# Fitting a nanobody to a single-stranded DNA-binding protein

A surface that mixes charged side chains, hydrophobic patches and exposed backbone is an awkward one to cover, because polar groups that lose their water need new partners. That was the problem posed by this site on a single-stranded DNA-binding protein from Flavobacteriales. All structures and binding outcomes here were computed, with no affinity measurements behind them.

Target: MDIIGNIYSREAAEQKTETFRVQKFMLDASYFDNYTQTNRENFLKMQVKNAGIEKLAAIPDGSRVKVFFSIDGGFYDKGDGTKGHAQNLSAFNFEVIKLAENKPATPAAPAPQETDF

Starting nanobody: EVQLVESGGGLVQPGGSLRLSCAASDYTFRINLMGWYRQAPGKGREFVAAITSDGGTRYADSVKGRFTISRDNSKNTVYLQMNSLRAEDTAVYYCAAWLAGPYGWDYWGQGTQVTVSS

Folding the sequences together gives this model.
Amino acid sequence: MDIIGNIYSREAAEQKTETFRVQKFMLDASYFDNYTQTNRENFLKMQVKNAGIEKLAAIPDGSRVKVFFSIDGGFYDKGDGTKGHAQNLSAFNFEVIKLAENKPATPAAPAPQETDF
Amino acid sequence: EVQLVESGGGLVQPGGSLRLSCAASDYTFRINLMGWYRQAPGKGREFVAAITSDGGTRYADSVKGRFTISRDNSKNTVYLQMNSLRAEDTAVYYCAAWLAGPYGWDYWGQGTQVTVSS
Repeated sequence: MDIIGNIYSREAAEQKTETFRVQKFMLDASYFDNYTQTNRENFLKMQVKNAGIEKLAAIPDGSRVKVFFSIDGGFYDKGDGTKGHAQNLSAFNFEVIKLAENKPATPAAPAPQETDF
Repeated sequence: EVQLVESGGGLVQPGGSLRLSCAASDYTFRINLMGWYRQAPGKGREFVAAITSDGGTRYADSVKGRFTISRDNSKNTVYLQMNSLRAEDTAVYYCAAWLAGPYGWDYWGQGTQVTVSS
């Protein structure tokens, strides 16, 4: 699957195991709906794994990209004898349409408005 | 198959300059982004600079203002001009190329050593 949007923000990469790293990022895939003549917000929390972290490092926030991704879902043990479920949008490639300028656009941090999934 | 060949590494004094080159040997694939990464001993691979096919550039904060990436579109060759080199720039420098498309084919060079030492 693919989607076009702008890199909105990114979190720090996390070492989950000795061989598995993950990095979350937000894609702004908002669009203008020509039928209703309104803007439709569409902010997607996505992730990159392992070597994908190096790919994302080359693409600054604000850049316009086509993201190639898969939808991953699975159960995991919570540590209390119960299972949780996680569903992720996993980016495995980017096609850069336009790189943003090379710096953080603002000193102001992005608002921390998130759920844990 | 794309092969990437780096050149231009070597030993240089602090404050010196080097120019790295990276040539892509196979033009059958569409290259969307080319870039440079570096790895110092005992550290992970670190992004340095990247350039798109249309000339957009990005630099890591640690090299901004000292390093300049450029490309020769007719040769699929990318250059890294490194000025005002510091001891912390010592690393193996790797060229990378990312192809357009859904399969995410990544190509990495073998690396070229840059050593900044008095």

Numbering runs sequentially along each chain, without antibody conventions. The nanobody began across a helix (target E54 to A58), a strand (target F92 to K98) and nearby loops. A script chose the swaps, always in the binder and always on the best design so far.

## G56E+Y103A

In CDR2, G56 only grazed target L99, while Y103 in CDR3 had no lasting contact. The G56E+Y103A variant was predicted to be the stronger binder, and both swaps were kept. E56 formed a salt bridge with target K98, packed against it and target L99, and hydrogen-bonded to the latter's backbone. A103 made no steady contact, so the glutamate was the likelier contributor, though it was never tested alone.

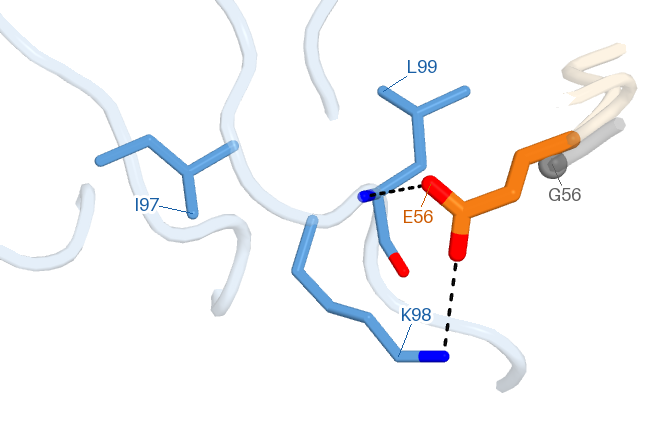
G56E beside target I97, K98 and L99, with the old side chain gray, the new one orange and target residues blue. Each close-up shows one of several predicted models, with close polar atoms joined by dashes; the discussion ignores those that don't recur across predictions.

## R58N+Y59S

Both positions lie in CDR2, where R58 rested against target A58 and P60 and Y59 had no steady partner. This candidate seemed, by prediction, to bind more strongly than the best design so far, and replaced it. N58 kept the P60 contact and hydrogen-bonded to the backbone of target A58, while S59 found no firm partner. A short amide may suit the end of this helix, where backbone carbonyls are often free.

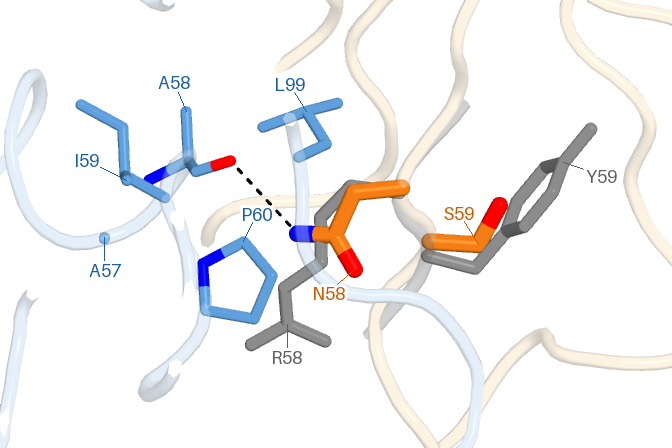
R58N and Y59S with target A57, A58, I59, P60 and L99.

## D54N+W98F

D54 in CDR2 made no regular contact, and W98 in CDR3 lay against target K55. With these swaps the predicted affinity rose, and both were carried forward. N54 just brushed target I97 and F98 still lay against K55, while binder D106 stopped packing on that lysine but kept its salt bridge. The smaller ring may have fitted better, but the contacts did not clearly explain the gain.

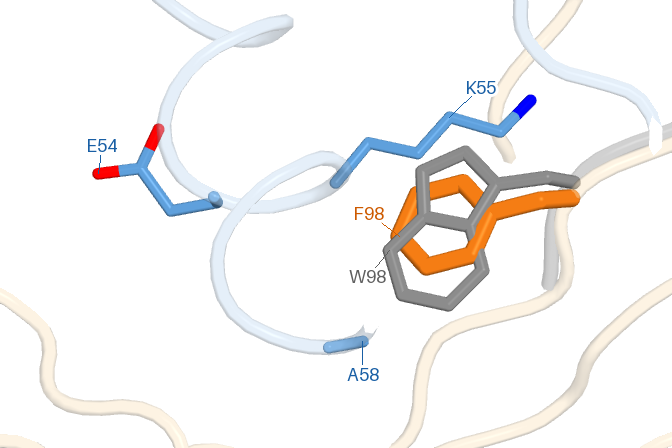
W98F with target E54, K55 and A58.

## N32S+G104Y

N32 in CDR1 packed against target E95 and V96 and hydrogen-bonded to the V96 backbone; G104 in CDR3 skimmed target F92 and N93. Predicted affinity was sharply lowered, and the pair was dropped. The complex could not be modelled reliably. Serine may have been too short to reach the strand, or tyrosine too bulky for the glycine's place.

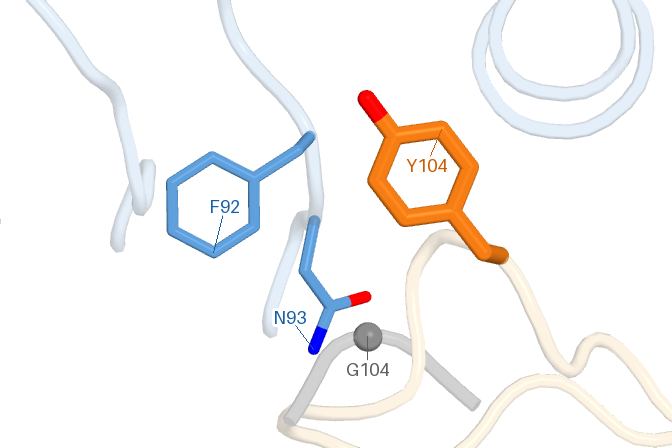
G104Y overlaid on the earlier design's pose, beside target F92 and N93.

## L33I+F98L

L33 in CDR1 lightly touched target A58, I59 and V96, and F98 packed against target K55. This variant was modelled as a much weaker binder and was set aside. I33 grazed only V96, while L98 and binder D106 both packed against K55. Such modest contact changes hardly explained the loss. Perhaps a flat ring covered the lysine better, or isoleucine's branching disturbed CDR1.

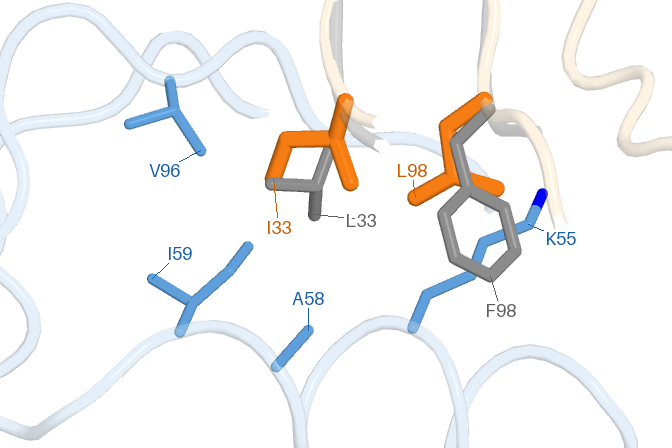
F98L and L33I with target K55, A58, I59 and V96.

## E56R+F98P

E56 held target K98 and L99, and F98 covered target K55. In the prediction, this candidate seemed to bind far less strongly, so neither swap stayed. No trustworthy pose emerged. Arginine would put a positive charge beside target K98, and proline would remove the ring while constraining the CDR3 backbone; either could have been enough.

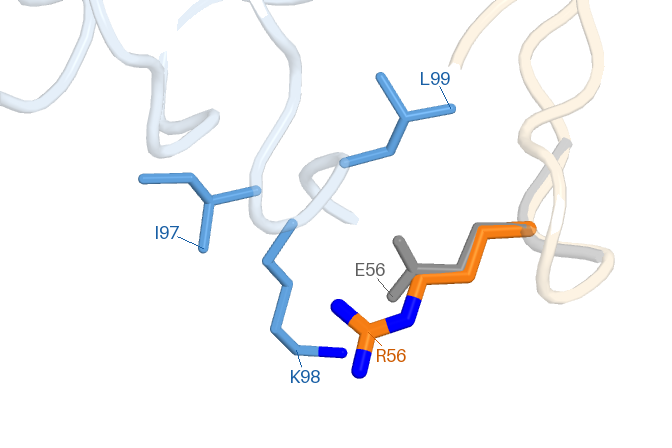
E56R overlaid on the earlier design's pose, beside target I97, K98 and L99.

## N32V+N54D

N32 gripped the target strand at E95 and V96, while N54 had only a glancing contact with target I97. With these swaps the computed affinity fell steeply, and they were discarded. V32 merely grazed target F94, and D54 had no steady partner. CDR3 contacts changed too: binder A100 left target E95, and D106 traded its salt bridge to target K55 for packing, as G104 gained a backbone hydrogen bond to K55. Valine's side chain cannot hydrogen-bond, which may have loosened the hold on the strand.

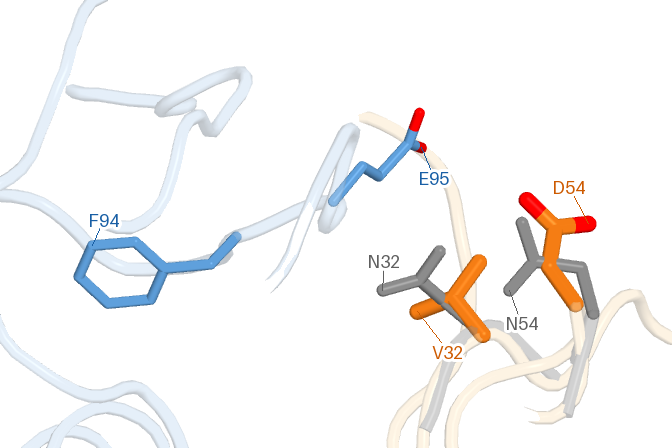
N32V and N54D near target F94 and E95, with the old binder overlaid on the new pose.

## S59R+G101L

S59 lay just within reach of target N102, and G101 in CDR3 made backbone hydrogen bonds to target N93 and E95. Predicted affinity was lowered, and the candidate was not kept. R59 had no lasting contact, and L101 retained only the bond to N93. Glycine may let the loop adopt the shape needed for both bonds.

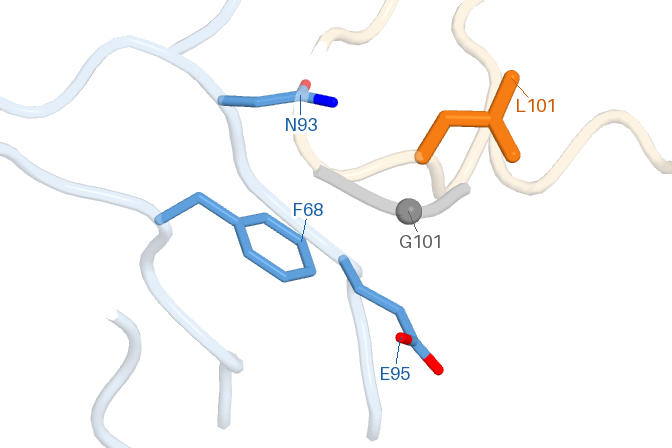
G101L with target F68, N93 and E95.

## R30H+F98D

R30 in CDR1 formed a salt bridge with target E95, and F98 sat against target K55. The variant was predicted to be by far the weaker binder and went no further. Its placement on the target was uncertain. Histidine, shorter and mostly neutral, would be a poor stand-in for arginine. Aspartate might seem to suit K55, but it would remove the ring and bring a negative charge near target E54.

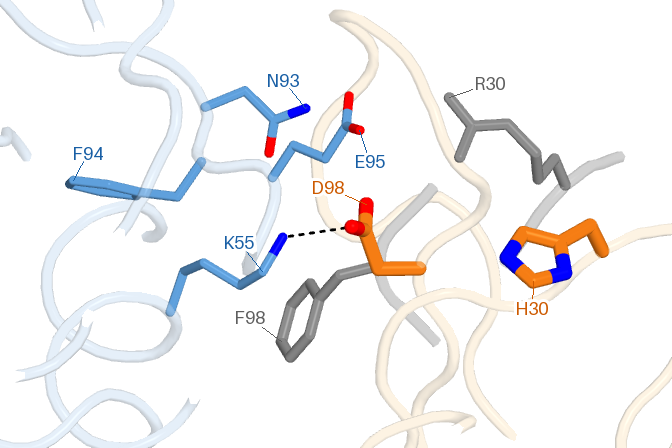
F98D and R30H with target K55, N93, F94 and E95.

## N32A+P102L

N32 lay on target E95 and V96, and P102 in CDR3 packed against target F68. Binding appeared much weaker in the model, and both swaps were abandoned. The pose shifted: A32 made no steady contact, L102 only brushed target F68 and F92, and binder G101 lost its bond to E95. Like serine and valine, alanine lacks the amide that probably anchored CDR1, though losing proline's rigidity may also have mattered.

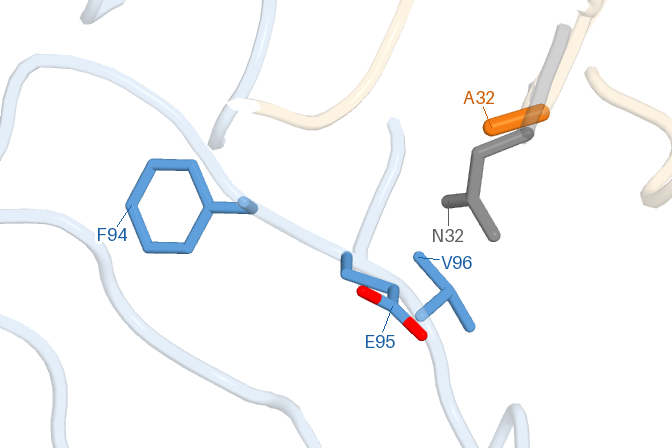
N32A with target F94, E95 and V96.

## N58R+F98Y

N58 bonded to the backbone of target A58 and packed against target P60, while F98 met target K55. With these swaps the predicted affinity fell, and the best design so far stood. R58 still touched P60 but bonded to the backbone of target A57 instead, and Y98 stayed on K55. The longer side chain may have fitted the helix end less well, or the added hydroxyl may have carried a cost.

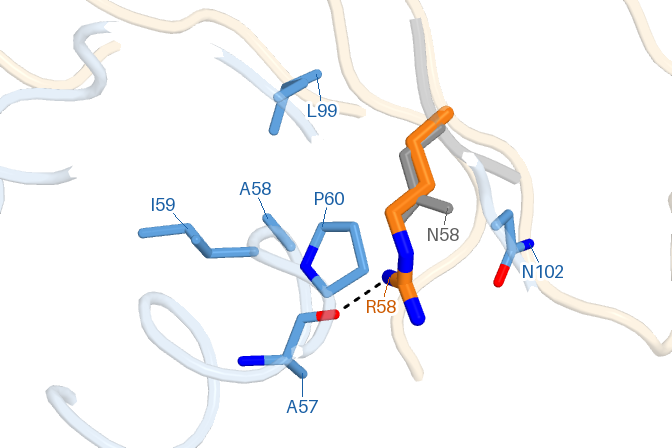
N58R with target A57, A58, I59, P60, L99 and N102.

## R30F+F98Y

R30 paired with target E95, and F98 rested on target K55. Computed affinity was greatly lowered, so this pair was dropped. F30 found no steady contact, while Y98 again packed against K55. Since the previous candidate also carried Y98 and lost less, the missing salt bridge probably accounted for much of the decline.

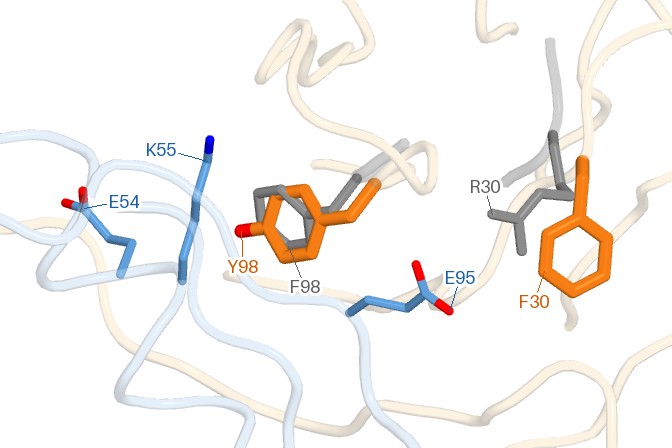
F98Y and R30F with target E54, K55 and E95.

## T52K+E56M

In CDR2, T52 packed against target V96 and L99, next to the contacts of E56 with target K98 and L99. This variant was predicted to be a far weaker binder and was rejected. No dependable pose was found. Lysine would place a long, charged side chain against a hydrophobic patch, and methionine could not keep the salt bridge.

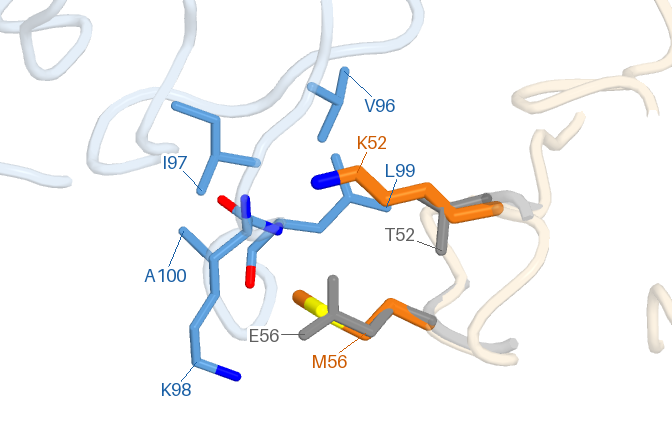
E56M and T52K overlaid on the earlier design's pose, beside target V96, I97, K98, L99 and A100.

## A50G+G101L

A50 in CDR2 grazed target A58, and the G101 backbone bonded to target N93 and E95. The candidate seemed to bind less strongly in the prediction and was not retained. G50 had no regular contact, and L101 again kept only the N93 bond. The same loss alongside a different companion swap strengthened the case for glycine at 101.

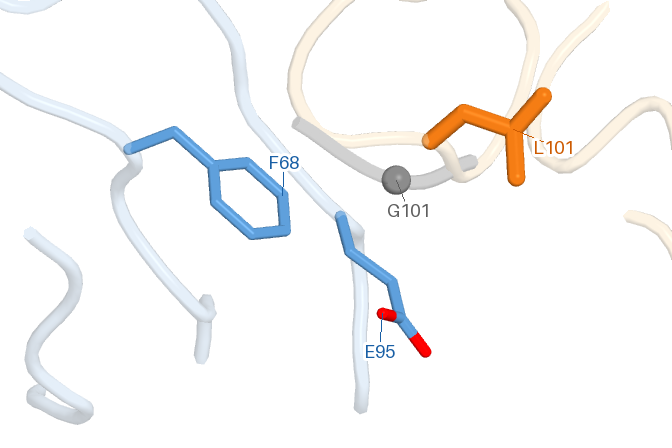
G101L with target F68 and E95.

## N58I+D106G

N58 met target A58 and P60, and D106 in CDR3 formed a salt bridge with target K55. With these swaps the modelled affinity fell, and neither was kept. I58 packed against target P60 and L99 but lost the hydrogen bond, and G106 had no steady partner. Binder G104 gained a backbone bond to target N93, and binder W105 settled against target A51 and G52. Apparently these gains did not repay the two polar interactions given up.

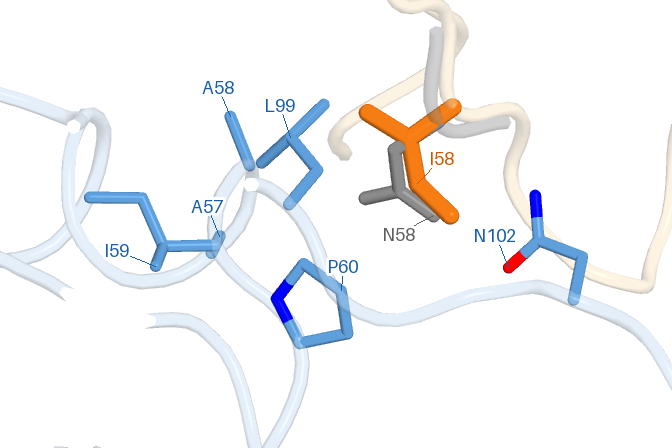
N58I with target A57, A58, I59, P60, L99 and N102.

## N58R+F98W

These swaps restored starting residues where N58 touched target A58 and P60 and F98 touched target K55. Predicted affinity was lowered, and the best design so far remained. R58 again bonded to the target A57 backbone, and W98 spread over target E54 and K55. Binder D106 exchanged its K55 salt bridge for packing, while G104 bonded to K55 through the backbone. Binder N32 lost its packing on target V96 and gained a bond to the target F94 backbone. The larger side chains may have nudged their neighbours out of place.

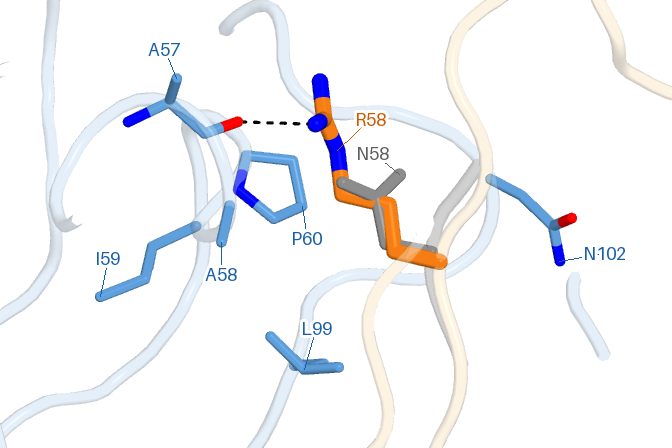
N58R with target A57, A58, I59, P60, L99 and N102.

## The best design

The best overall was the third candidate, carrying D54N+G56E+R58N+Y59S+W98F+Y103A. It was predicted to bind far more strongly than the start, with a confidently modelled interface.

Final nanobody: EVQLVESGGGLVQPGGSLRLSCAASDYTFRINLMGWYRQAPGKGREFVAAITSNGETNSADSVKGRFTISRDNSKNTVYLQMNSLRAEDTAVYYCAAFLAGPAGWDYWGQGTQVTVSS

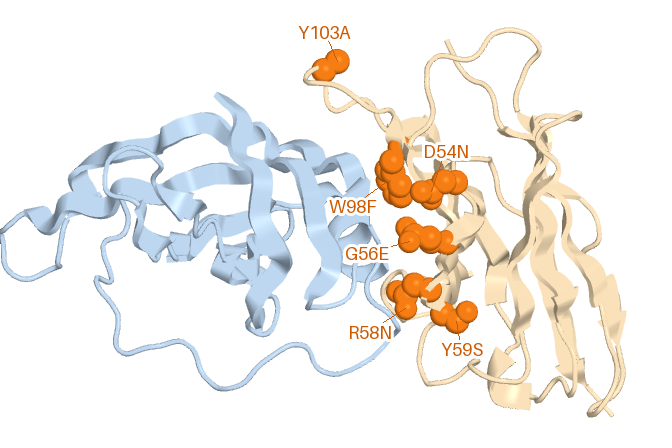
The whole final complex, with the target pale blue, the binder pale orange and side chains that differ from the start as orange spheres.

## What this target wants

Every swap came paired, so single-position preferences remain inferences. The predictions favored three charge pairs: binder R30 with target E95, E56 with target K98, and D106 with target K55. They also favored binder groups that met the target's backbone, namely the amides of N32 at target V96 and N58 at target A58. Glycine at binder 101 went with backbone bonds to both target N93 and E95.

For packing, the models favored phenylalanine at binder 98 against target K55, compact T52 against target V96 and L99, and P102 against target F68. Framework Y37, F47 and W108 covered the target helix, but were never varied.

Predicted binding suffered in candidates that removed those charges, replaced either asparagine, or put bulk at binder 52, 101 or 104. Extra hydrophobic contact did not appear to compensate for losing a well-placed polar partner.